Tuning a minibinder against a bacterial carboxypeptidase regulatory-like domain

A glycine, with no side chain to cover it, sits among the isoleucines of a strand in our target, a bacterial carboxypeptidase regulatory-like domain-containing protein. The starting 84-residue minibinder pairs its own strand with this one and lays its first helix alongside. All structures and binding effects here come from computation, not experiment.

Target sequence: MRKLLTAALLALTTPLMAAEATGSIAGAADAGAQIVVTNIGSGEIIGIMVRDDGTYRAEGLKPGRDRIVETGPHHAPREVGVNAGKESQVDLAARK

Starting binder: GKPKENLQFRFRAAKDKKIREEMEKFIEEFFRYFGENPEEIENKFDQFLERARELVEKAKKSGEPNAEGVLEMIQKFYHKFYQQ

A model of the two together, with the target as the first chain:
């Protein structure tokens, strides 16, 4: 009777670097429109394309106060608090 | 269609509030114009590119070391959506 001894080497010695904590903003917007997100503290600006189904998602946002606006007439900017590991729901579609 | 990623174009504008607001307005105008008038891109893109260069020079005069991101963003937009 033979026993096979298999040594499984777990090469997990690489320290897990904590990913830069980021949050996201998502919601409804006018299909075909574009969205501009500005981190007020850093001055970083992100342009986002709204999907054909009228949804958008801004990812990789540093925590803090962001300004978000859908481009087009009659859209005012909004300020959104972004928190690490969380997604803020913001609907930007025009109201009737 | 299967969404791969949200299409995001990222750049650092400026910490100077006035310059940042000018770049924000420029980008909003750029996106709105070509979102509403996609057929005009070949006729009008150079005008927007010239305006972006002017904003970059203004930002450089105000001491912003990485001001050219707005040019890269609109050129990536042009390449992605109008030369495919």

Each mutant alters the binder and is compared with the working design, the best one so far.

Mutant 1 combines F9W, R10H and R12T in the binder's strand. Phe9 pairs with the backbone of target Gly47, while Arg12 only grazes the target. Arg10 packs on target Glu44 and Ile46, forms a salt bridge with Glu44 and hydrogen-bonds to the Glu59 backbone. The mutant ranks lower, with no reliable pose. Histidine, shorter and usually uncharged, probably cannot replace arginine, though the other mutations may contribute.

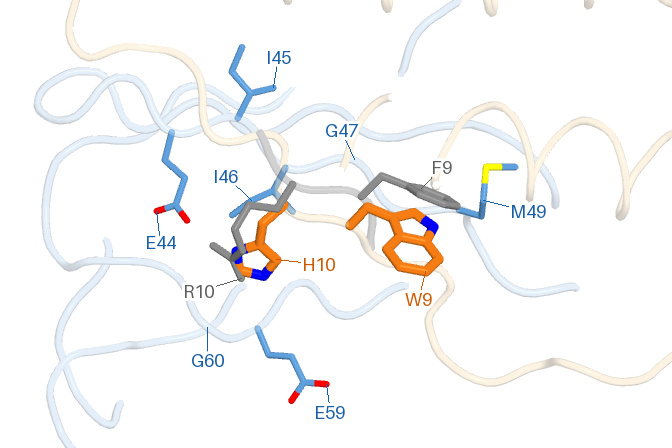
R10H and F9W near target Glu44, Ile46, Gly47 and Glu59, with old side chains gray, new ones orange and target residues blue. In every panel, a dashed line is a polar contact in that particular model; the description keeps to bonds found in a majority of the models.

Mutant 2 carries F11P and M73L. Phe11 packs on target Ile45 and pairs with its backbone; Met73, in the third helix, brushes target Gly47. The pair is predicted to be deleterious, and no dependable complex emerges. Proline is the likelier cause, since it lacks the backbone NH used in strand pairing.

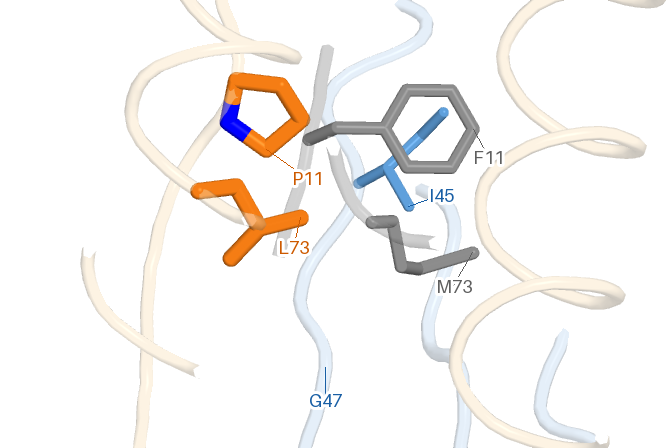
F11P and M73L with target Ile45 and Gly47.

Mutant 3 is L55I, in the second helix, where Leu55 makes no lasting target contact. It ranks lower, and its placement becomes uncertain. Contacts do not explain this; isoleucine's branch near the backbone may disturb the binder's fold.

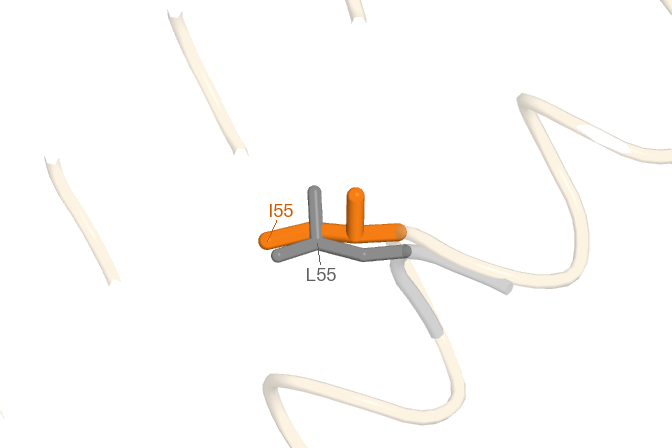
L55I laid onto the earlier pose, with no target residue close enough to draw.

Mutant 4, F31S, replaces a first-helix ring resting on target Gln34, Val36, Gly47 and Thr71. The modelled interaction gets weaker, leaving no trustworthy pose. Small, polar serine presumably cannot fill the space over the target's glycine.

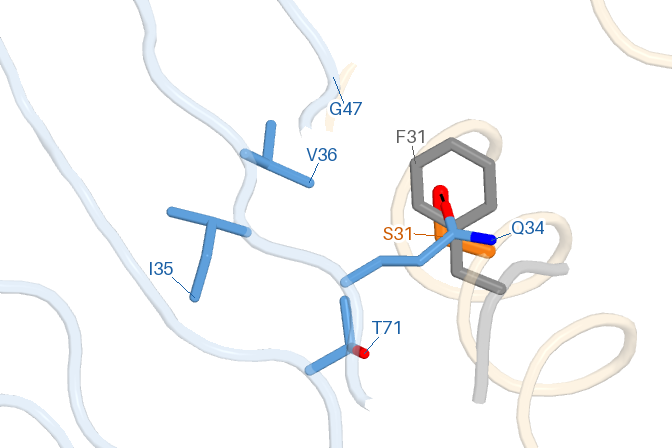
F31S amid target Gln34, Val36, Gly47 and Thr71.

Mutant 5 brings P3Q, E28F and R32Q. Pro3 skims target Arg51, Glu28 lies on target Val36, Val69 and Thr71, and Arg32 on target Gly72. The set is predicted to be neutral and is not kept. Phe28 covers the same patch, Gln32 moves to Thr71, and Gln3 reaches target Met49, Arg51 and Asp52. The added contacts bring no evident net gain.

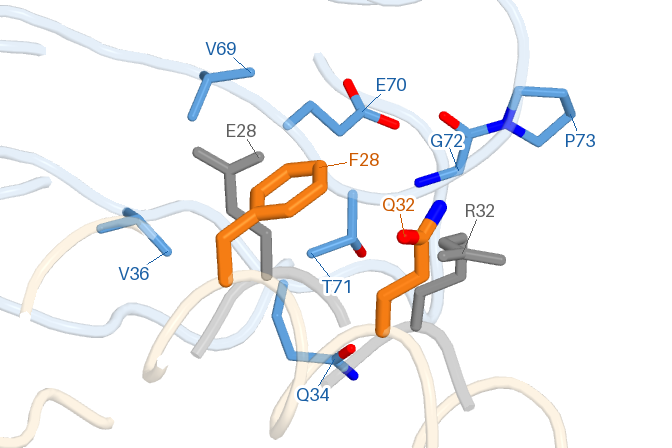
E28F and R32Q near target Val36, Val69, Thr71 and Gly72.

Mutant 6 pairs F9L with R12D. Phe9 bonds to the backbone of target Gly47, and Arg12 lightly touches target Ser42, Gly43 and Glu44. The ranking hardly moves, so the working design stays. Leu9 preserves the backbone bond, which needs no ring. Asp12 brings a like charge near Glu44, possibly masking a benefit from leucine.

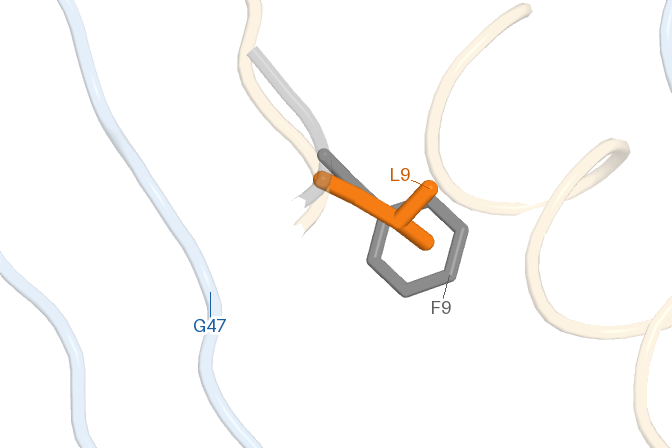
F9L beside target Gly47, with the old binder laid onto the new pose.

Mutant 7, G1Q, changes a terminal residue with no steady target contact. It ranks about level and is set aside. Gln1 likewise finds no lasting partner.

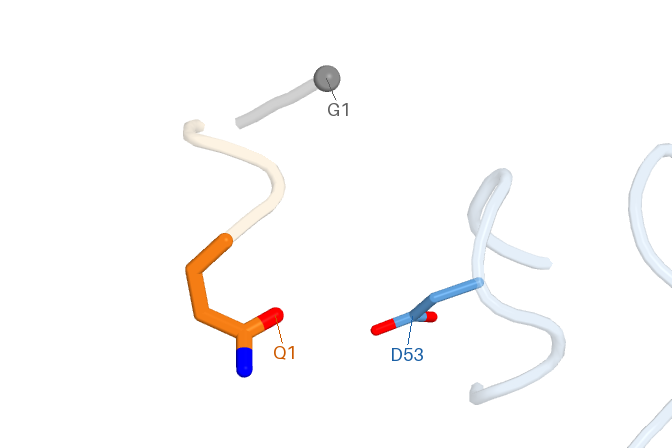
G1Q near target Asp53, with the old binder laid onto the new pose.

Mutant 8 introduces K4F, A13G and M23Q. Lys4 and Met23 have no stable target partners; Ala13 packs on target Ile45 and pairs with the backbone of target Gly43. This mutant ranks higher and becomes the working design. Gly13 keeps the backbone bond but loses the packing, while Phe4 grazes target Arg51 and Gln23 grazes Ile45. Such faint contacts neither explain the gain nor single out a mutation.

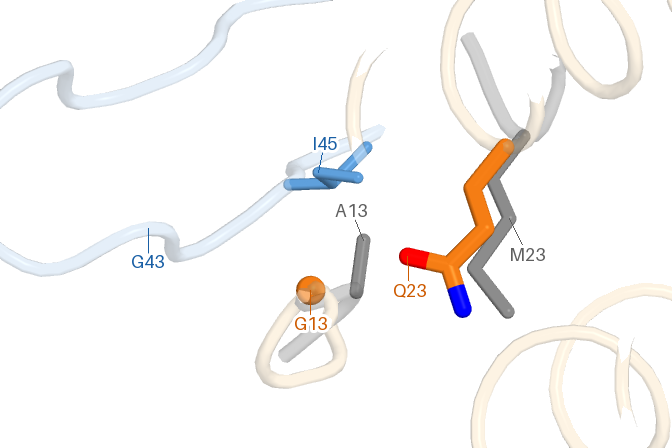
A13G and M23Q beside target Gly43 and Ile45.

Mutant 9 joins R10L to E28F. Arg10 engages target Glu44, Ile46 and Glu59, and Glu28 covers target Val36, Val69 and Thr71. The modelled interaction weakens, and no convincing pose remains. Since mutant 5 tolerated Phe28, suspicion falls on Leu10, which cannot supply arginine's salt bridge or side-chain hydrogen bonds.

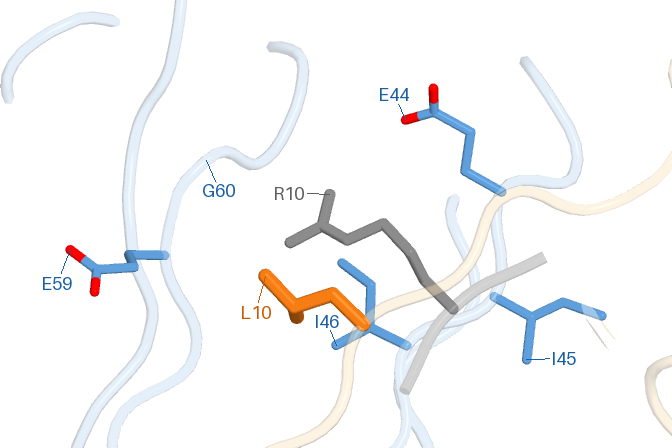
R10L facing target Glu44, Ile46, Glu59 and Gly60.

Mutant 10 has F31M and N43K. Phe31 now rests on target Gln34 and Gly47, while binder Asn43 has no steady target contact. The pair is predicted to be beneficial and is carried forward. Met31 retains both contacts and adds target Ile48; Lys43 remains unengaged. Flexible methionine may fit the strand better than a rigid ring, although it is not tested alone.

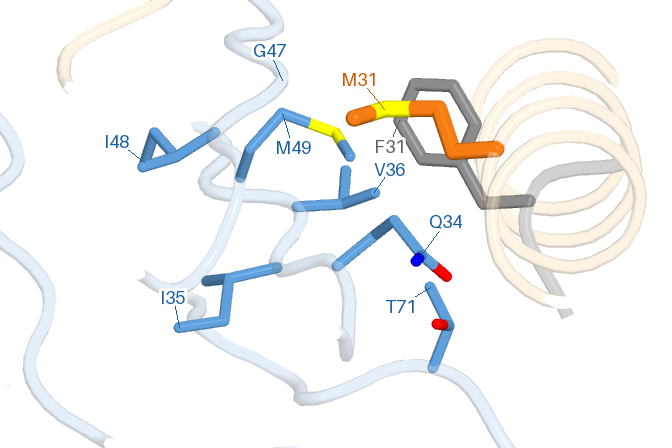
F31M among target Gln34, Gly47, Ile48 and Met49.

Mutant 11 combines F9L and E28L. Phe9 pairs with target Gly47; Glu28 packs on target Val36, Val69 and Thr71 and now forms a salt bridge with target Arg67. The modelled interaction gets stronger, and both mutations stay. Leu9 keeps the pairing. Leu28 gives up the salt bridge and packs on target Gln34, Ile35, Val36 and Thr71, while Met31 gains target Met49. Leucine plausibly suits this largely nonpolar patch better than a charge does, though Leu9 may share the credit.

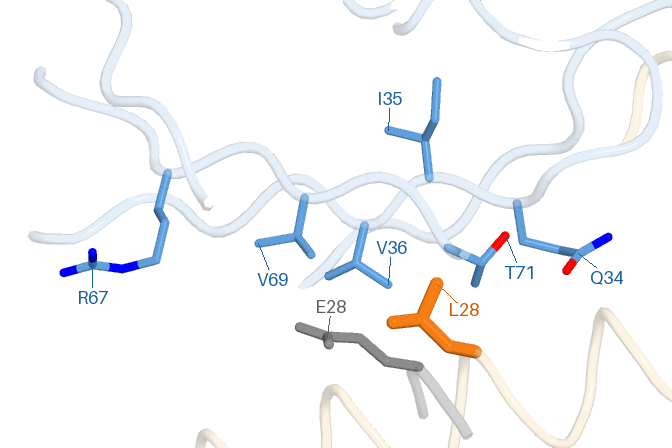
E28L with target Gln34, Ile35, Val36, Arg67 and Thr71.

Mutant 12 makes E5N, Q23T and M31I. Glu5 forms a salt bridge with target Arg51 but lies near target Asp52, Gln23 brushes target Ile45, and Met31 spans target Gln34, Gly47, Ile48 and Met49. It ranks lower. Ile31 retains only Gln34, Asn5 loses the salt bridge, Thr23 loses contact, and Gly13 unpairs from target Gly43. Isoleucine probably lacks methionine's reach, but the losses cannot be separated.

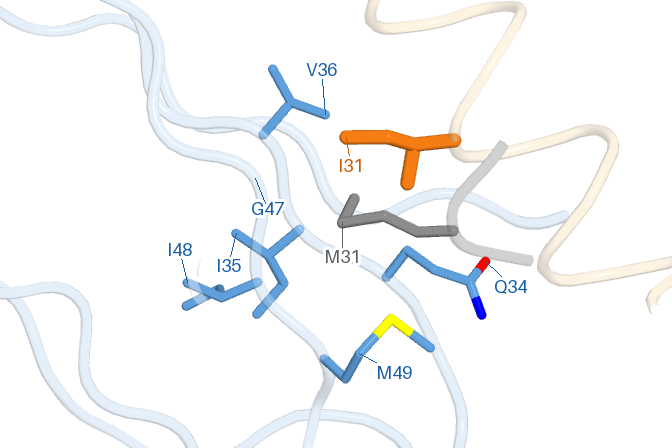
M31I opposite target Gln34, Gly47, Ile48 and Met49.

Mutant 13 is I27L, in the first helix, where Ile27 only skims target Val36, Ile45 and Gly47. The mutation is predicted to be beneficial and joins the working design. Leu27 settles onto Val36 and Gly47. Branching one carbon farther out apparently puts the same bulk where this surface can receive it.

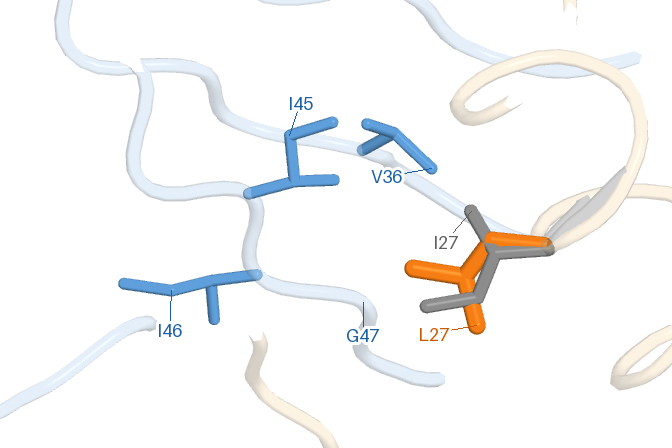
I27L over target Val36, Ile45 and Gly47.

Mutant 14 couples Q8E with L27A. Gln8 packs on target Ile46 and Ile48 and hydrogen-bonds to the backbone of target Glu59; Leu27 covers target Val36 and Gly47. The modelled interaction gets much weaker. Glu8 keeps the packing but loses the bond, likely because a carboxylate cannot donate one, and Ala27 no longer reaches Gly47. Either loss could matter.

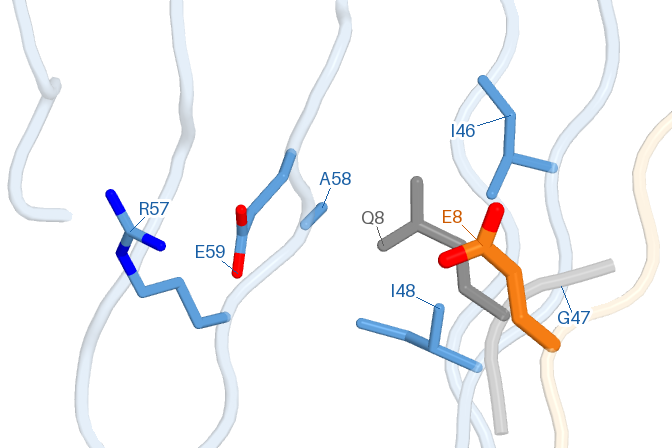
Q8E near target Ile46, Ile48 and Glu59.

Mutant 15 carries E5D and R32E. Glu5 at this stage only brushes target Met49 and Arg51, and Arg32 rests on target Gln34. The pair is predicted to be neutral and is dropped. Asp5 still grazes Arg51 and Glu32 still packs on Gln34, suggesting that this packing depends little on charge.

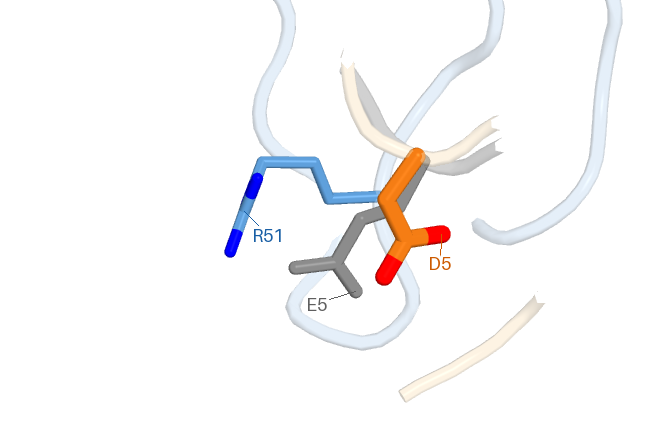
E5D beside target Arg51.

Mutant 16 is R20Q, in the first helix, where Arg20 currently leans on target Ile45. It ranks higher and becomes the working design. Gln20 packs on target Thr38 and hydrogen-bonds to target Arg67 and the backbone of target Ile40. A neutral amide both donates and accepts hydrogen bonds, so it probably suits Arg67 better than another positive charge.

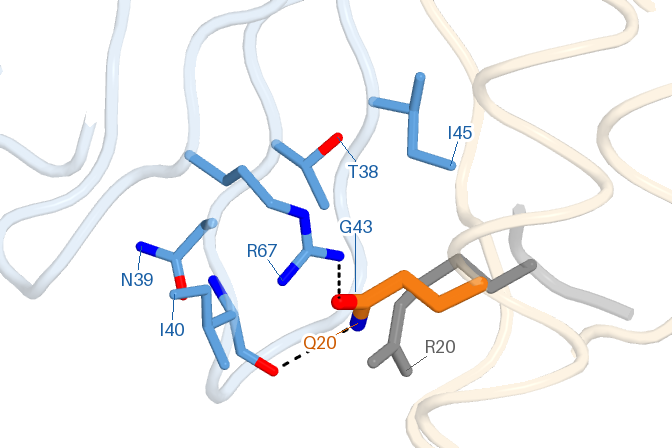
R20Q among target Thr38, Ile40, Ile45 and Arg67.

Mutant 17 combines E24D and L27I. Glu24 packs on target Val36 and Thr38, hydrogen-bonds to Thr38 and forms a salt bridge with target Arg67; Leu27 lies on target Val36 and Gly47. The mutant ranks far lower. The pose shifts: Asp24 keeps the salt bridge but loses Val36 and Thr38, Ile27 trades Gly47 for target Ile45, and Gln20 loses Thr38 and Arg67. Shortening the acid probably compounds the cost of undoing I27L.

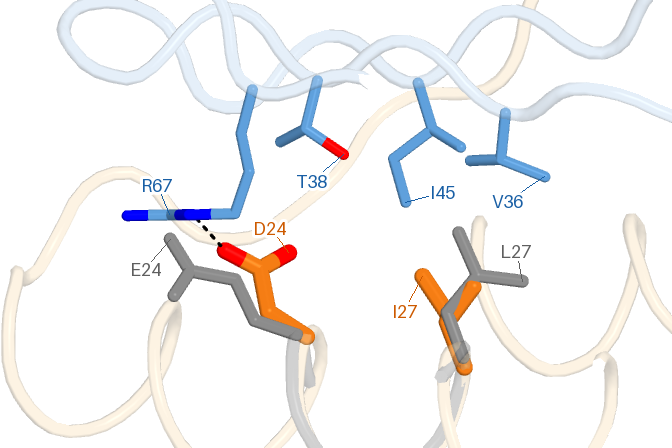
E24D and L27I near target Val36, Thr38, Ile45 and Arg67, with the old binder laid onto the new pose.

The best design is mutant 16, which ranks far higher than the start and has a confidently predicted interface. It carries K4F, F9L, A13G, R20Q, M23Q, I27L, E28L, F31M and N43K.

Final binder: GKPFENLQLRFRGAKDKKIQEEQEKFLLEFMRYFGENPEEIEKKFDQFLERARELVEKAKKSGEPNAEGVLEMIQKFYHKFYQQ

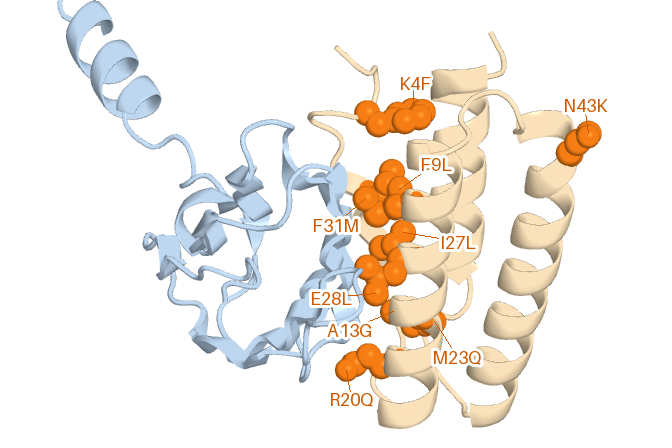
The final complex, with the target pale blue, the binder pale orange and side chains that differ from the start as orange spheres.

The predictions favor a binder whose positions 9, 11 and 13 pair with the backbone of target Gly47, Ile45 and Gly43. Along that strand, they favor Gln8 as a hydrogen-bond donor to target Glu59 and Arg10 as a long, positive partner for target Glu44. On the helix, they favor nonpolar Leu27, Leu28 and Met31 over the patch around target Val36 and Gly47, with neutral Gln20 and the long acid Glu24 meeting target Thr38 and Arg67.

They disfavor serine at binder position 31 and isoleucine at 27 or 55. With less certainty, because these mutations came in groups, they also advise against proline in the strand, replacing Arg10, an acid at 8, shorter side chains at 24 or 27, and isoleucine at 31.